Engineer: The target is COU98_01365, a UPF0235 protein from a candidate bacterial phylum: MRIFVTAKPDAKQEKIERIDENHFIVWVKEPPIKGKANQAIIKALADFFNLPKSAIQIISGFTSKQKTVEIKCFKMENK

The starting binder is a nanobody: QVQLQESGGGLVQAGGSLRLSCAASGYTVSTYINGWYRQAPGKEREFVAAIYPGDLTGYADSVKGRFTISRDNAKNTVYLQMNSLKPEDTAVYYCAAYNLKLSDHPYWGQGTQVTVSS

Where does it sit?

Analyst: On a largely hydrophobic surface around the target's Met1, Phe49, Leu51, Phe74 and Met76, with polar Asn50 alongside. Numbering is sequential along each chain, without an antibody scheme. All structures and binding outcomes here are computed, not measured.

Engineer: The first step is K101E in CDR3. The binder's Lys101 hydrogen-bonds to the target's Asn50 and lies against Leu51. Could this cost the binder some grip?

Analyst: Yes, the predicted grip loosens sharply, and no reliable pose emerges. Glutamate reverses the charge near the target's Asp47, which probably repels it. The start remains the working design.

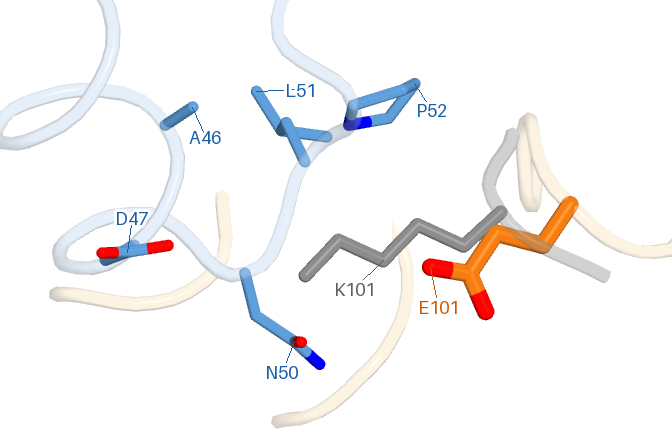
K101E near the target's Asp47, Asn50 and Leu51, with the old side chain gray, the new one orange and target residues blue. Here and below, any dashes link polar atoms that lie close in one sampled model; only those that persist from model to model count as bonds in the text.

Engineer: Next come T31I and L56R. In CDR1, Thr31 has a backbone hydrogen bond with the target's Asn50; in CDR2, Leu56 rests on the target's Met1, Ile3 and Phe49. Do they compromise recognition?

Analyst: Yes, predicted recognition suffers badly, with no dependable placement, so both are dropped. Burying arginine's charge in a hydrophobic patch is a plausible cause, though neither mutation is isolated.

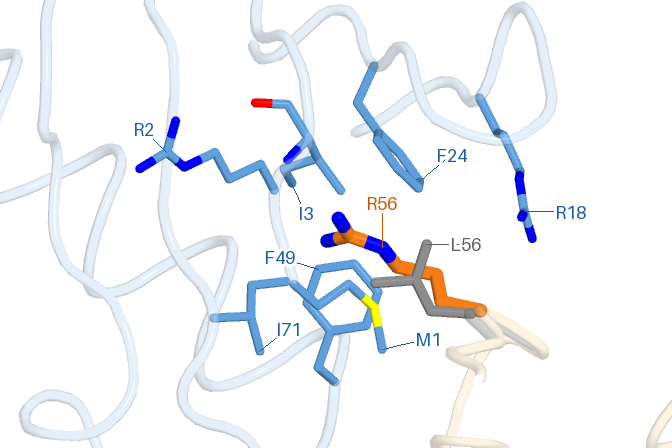
L56R, overlaid on the earlier pose, near the target's Met1, Ile3 and Phe49.

Engineer: CDR2's Gly58 only grazes the target's Met1. Does G58N leave affinity intact?

Analyst: Yes, predicted affinity is about the same. Asparagine settles against Met1, while the binder's Tyr52 loses its hydrogen bond to the target's Lys72 backbone, perhaps an even trade. The working design stays.

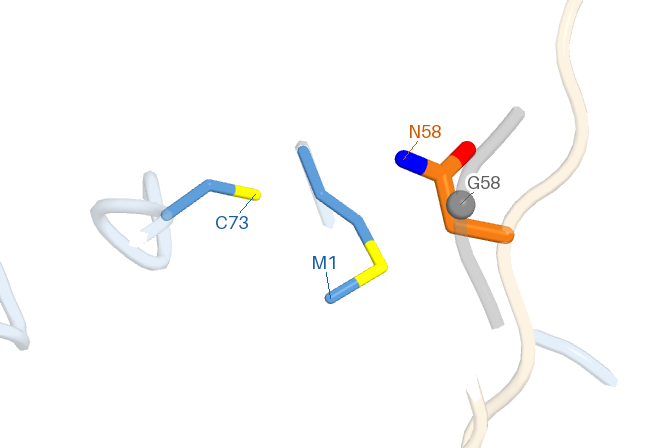
G58N beside the target's Met1 and Cys73.

Engineer: CDR2's Asp55 brushes the target's Arg18, and CDR3's Tyr98 lies on the target's Phe74. Would D55G with Y98E bind any differently?

Analyst: Essentially no differently, as modelled, and neither is kept. Glu98 still meets Phe74 and the binder's Ile33 joins it, while the binder's Gly54 loses its backbone bond with Arg18. The tyrosine ring seems dispensable.

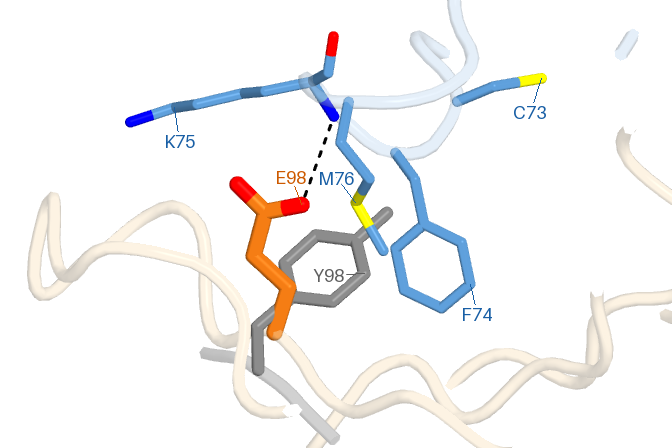
Y98E beside the target's Phe74 and Met76.

Engineer: Could Y98N, replacing that same ring on the target's Phe74, cost some grip?

Analyst: No, the predicted grip tightens, and this becomes the working design. Asn98 still touches Phe74, the binder's Ile33 gains the target's Cys73 and Phe74, and the binder's Tyr52 also reaches Cys73. A smaller residue may let this target segment sit closer.

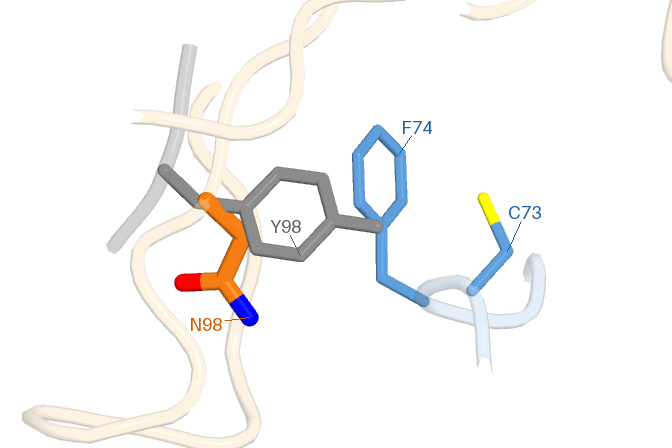
Y98N beside the target's Cys73 and Phe74.

Engineer: CDR1's Ile33 now touches the target's Leu51, Cys73 and Phe74, and CDR2's Pro53 meets the target's Phe49 and Asn50. Do I33M and P53L compromise recognition?

Analyst: Yes, severely in the prediction, which gives no trustworthy pose. Both are discarded. Longer side chains may crowd the interface, or the loop may need proline's rigidity.

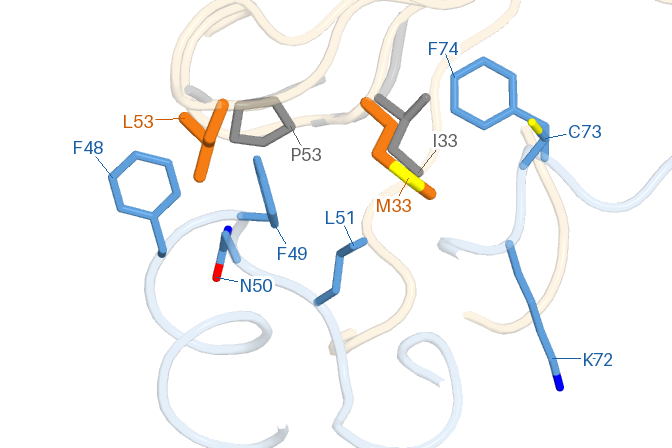
I33M and P53L near the target's Phe49, Asn50, Leu51 and Phe74.

Engineer: CDR3's Leu100 contacts the target's Pro52 and Lys72, while Lys101 bonds to the target's Asn50 and lines Leu51 and Pro52. Does L100M with K101E leave affinity intact?

Analyst: No, predicted affinity drops steeply, the placement is uncertain, and neither stays. K101E did as much alone earlier, so this says little about methionine.

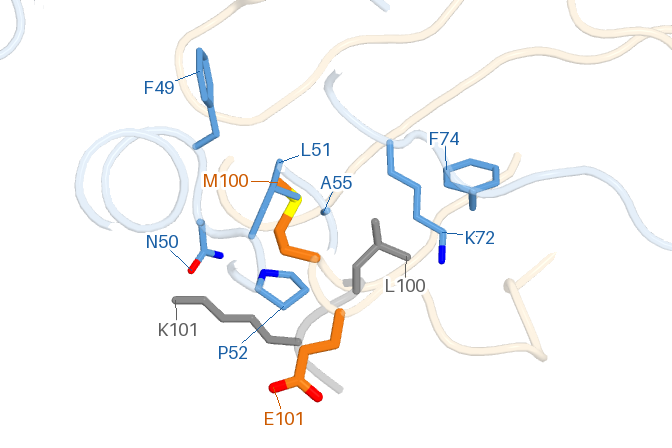
L100M and K101E, overlaid on the earlier pose, near the target's Asn50, Pro52 and Lys72.

Engineer: Now I33V and Y52E. Ile33 touches the target's Leu51, Cys73 and Phe74. CDR2's Tyr52 spans the target's Met1, Leu51 and Ile71 through Cys73, hydrogen-bonding to the backbone there. Would binding differ?

Analyst: Yes, it is predicted to be far weaker, without a credible pose, so both go. Putting a charge where a broad ring covered hydrophobic surface is the likelier cause, although the shorter valine may contribute.

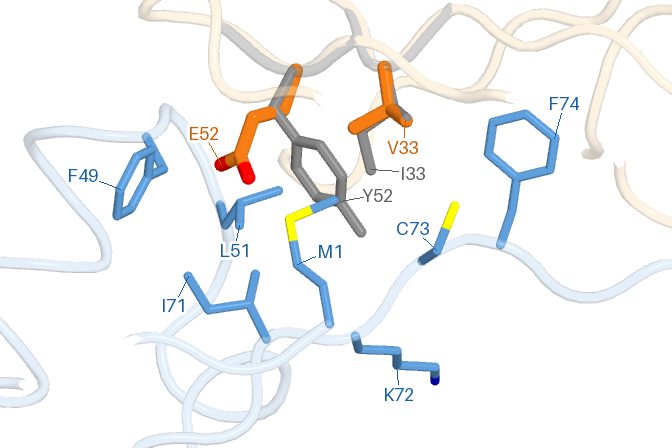
Y52E and I33V, overlaid on the earlier pose, near the target's Met1, Leu51, Lys72 and Cys73.

Engineer: CDR3's Asn99 hardly reaches the target's Asn50, and Leu100 leans on the target's Pro52 and Lys72. Could N99S with L100V cost some grip?

Analyst: Yes, the predicted grip loosens greatly, and the pose is unresolved. Neither is kept. Valine may fall short of Pro52, or Asn99 may help shape the loop.

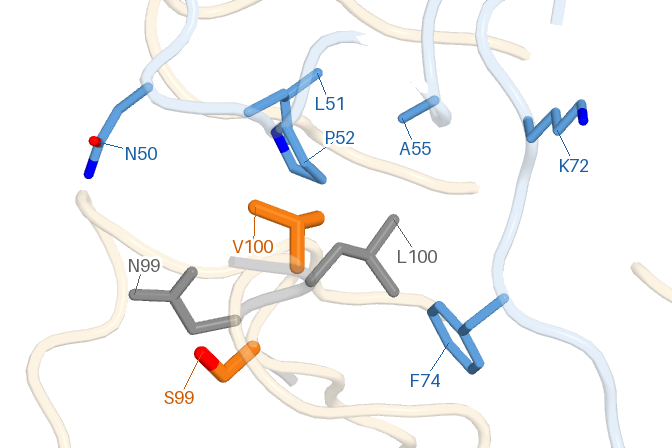
L100V and N99S near the target's Asn50, Pro52 and Lys72.

Engineer: Pro53 sits on the target's Phe49 and Asn50, and Asp55 skims the target's Arg18. Do P53V and D55Y compromise recognition?

Analyst: Yes, predicted recognition declines, and both are set aside. Val53 keeps proline's partners and Tyr55 gains a backbone hydrogen bond with Arg18. However, the binder's Ile33 and Tyr52 lose the target's Cys73, and its Pro106 leaves the target's Phe74, suggesting a shifted fit.

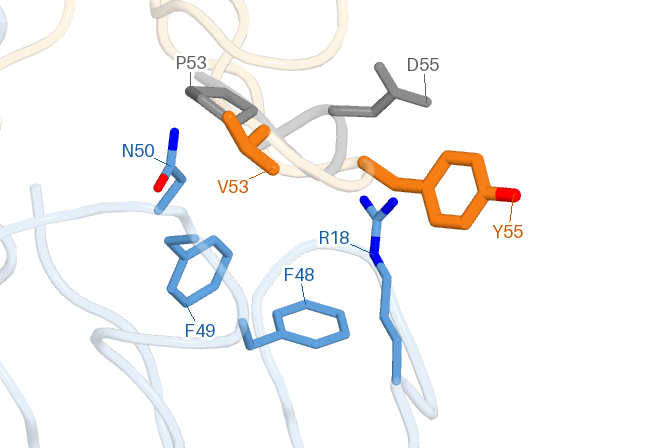
P53V and D55Y near the target's Arg18, Phe49 and Asn50.

Engineer: Gly58 grazes the target's Met1; Lys101 bonds to the target's Asn50 and lines Leu51 and Pro52. Does G58N with K101R leave affinity intact?

Analyst: Predicted affinity actually increases, and both enter the working design. Arg101 forms a salt bridge with the target's Asp47 and hydrogen-bonds to the backbone of Ala46 and Leu51, which suits its broad, positive tip. Asn58 makes only glancing contact and was neutral earlier, so arginine probably matters more, though it is never tested alone.

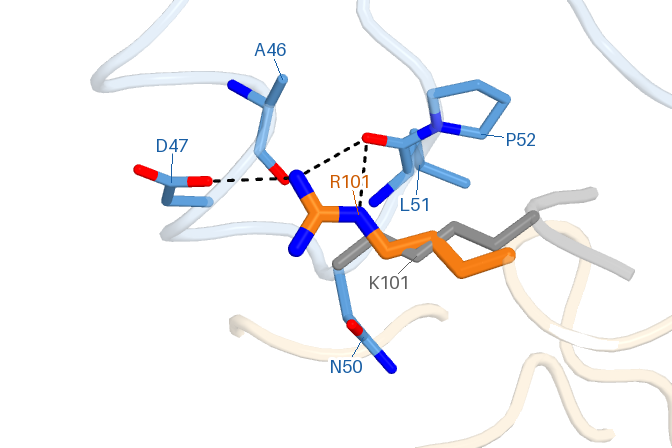
K101R beside the target's Ala46, Asp47, Asn50 and Leu51.

Engineer: In CDR3, Ala96 now touches the target's Met76, and Asn98 just brushes it. Would A96F with N98V bind any differently?

Analyst: Yes, more strongly by prediction, and both join the working design. Phe96 and Val98 press on the target's Phe74, as does the binder's Pro106, while framework Arg45 picks up the target's Met76. Together they plausibly give Phe74 a hydrophobic cradle.

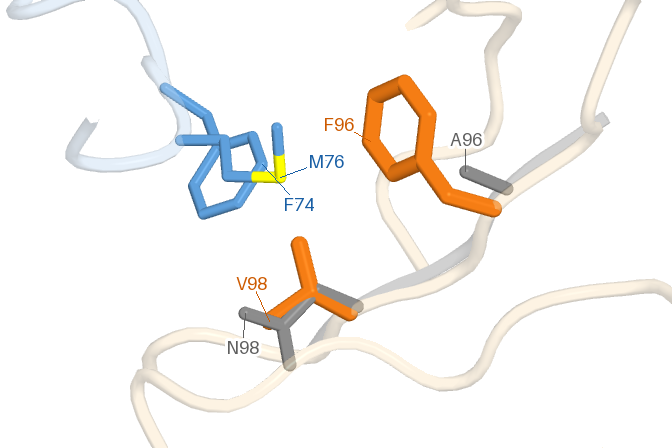
A96F and N98V near the target's Phe74 and Met76.

Engineer: With both residues on the target's Phe74, could F96Y and V98S cost some grip?

Analyst: Yes, the predicted grip loosens drastically, so neither stays. Tyr96 holds contact, but Ser98 scarcely reaches, and the binder's Tyr52 switches its hydrogen bond from the target's Phe74 backbone to Lys72's. The hydroxyls may suit this cradle poorly, though polar residues at position 98 were tolerated beside Ala96.

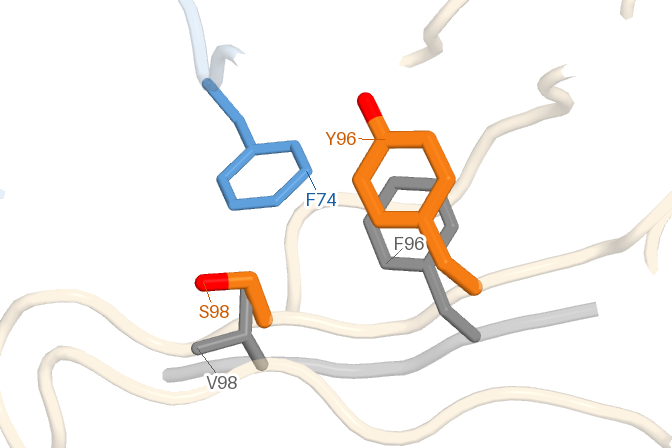
F96Y and V98S beside the target's Phe74.

Engineer: Asp55 lightly touches the target's Arg18, and Arg101 bonds to the target's Ala46, Asp47 and Leu51. Do D55K and R101I compromise recognition?

Analyst: Yes, predicted recognition falls, and both are dropped. Lys55 gains a backbone hydrogen bond with Arg18. Ile101 lies against the target's Asn50, Leu51 and Pro52 but cannot make arginine's salt bridge or hydrogen bonds, the likely loss.

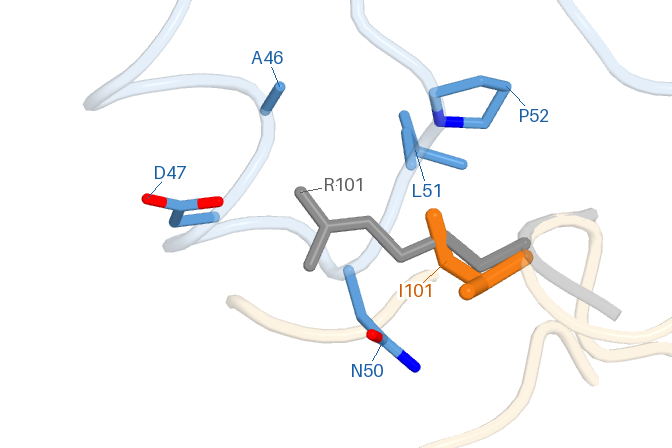
R101I beside the target's Ala46, Asp47, Leu51 and Pro52.

Engineer: Leu56 nestles among the target's Met1, Ile3, Phe24 and Phe49, and Asn58 grazes the target's Cys73. Does L56F with N58L leave affinity intact?

Analyst: No, predicted affinity drops a long way, so the working design stands. Phe56 loses Phe24, while Leu58 gains packing against Met1 and Cys73. The ring may fit less well than leucine, but the contacts hardly explain so large a fall.

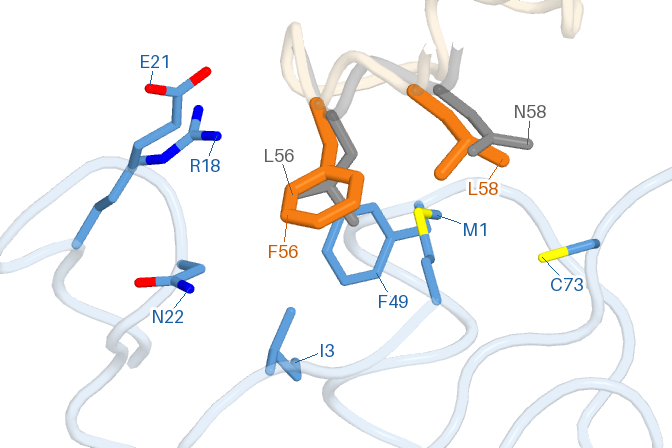
L56F and N58L near the target's Met1, Ile3, Phe49 and Cys73.

Engineer: Pro53 contacts the target's Phe49 and Asn50, and Phe96 the target's Phe74. Would P53L with F96M bind any differently?

Analyst: Yes, far more weakly in the model, and neither is kept. Both retain their partners, although the binder's Tyr52 leaves the target's Leu51. Lost proline rigidity or aromatic packing could be responsible; the contacts don't settle it.

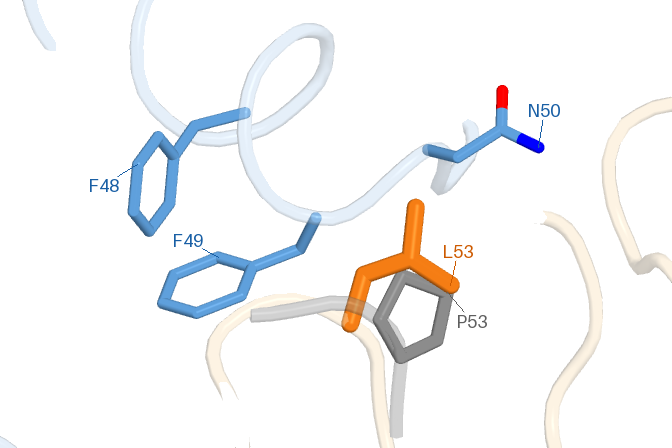
P53L beside the target's Phe48, Phe49 and Asn50.

Engineer: Which design is best overall?

Analyst: The one carrying G58N, A96F, Y98V and K101R, predicted to bind far better than the start, with a confidently modelled interface: QVQLQESGGGLVQAGGSLRLSCAASGYTVSTYINGWYRQAPGKEREFVAAIYPGDLTNYADSVKGRFTISRDNAKNTVYLQMNSLKPEDTAVYYCFAVNLRLSDHPYWGQGTQVTVSS

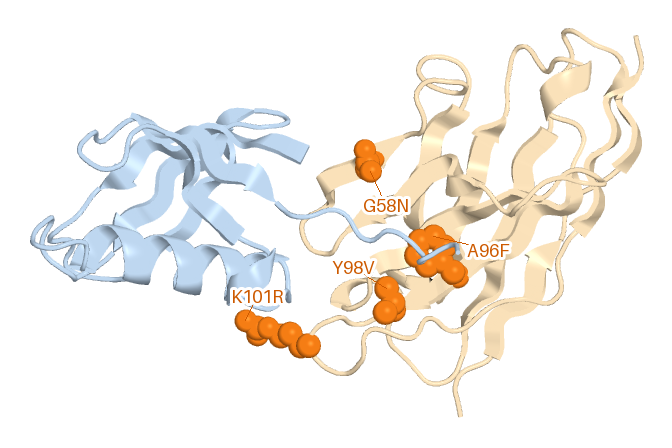
The final complex, target pale blue and binder pale orange, with side chains that differ from the start as orange spheres.

Engineer: So what does this target want?

Analyst: The predictions favor arginine at binder position 101, facing the target's Asp47 and nearby backbone, and nonpolar Phe96 and Val98 around the target's Phe74. Framework Tyr37, Arg45 and Trp108 surround the target's Met76. The binder's Leu56 fills the patch by the target's Met1 and Phe49, and the binder's Tyr52 combines hydrophobic packing with a hydrogen bond to the target's backbone.

They also favor keeping the binder's Ile33, Pro53 and Leu100, and avoiding charge at 52 or 56, a larger ring at 56, and hydroxyls at 96 and 98 together, though all that rests on paired mutations. The clearest thing to avoid is negative charge at 101.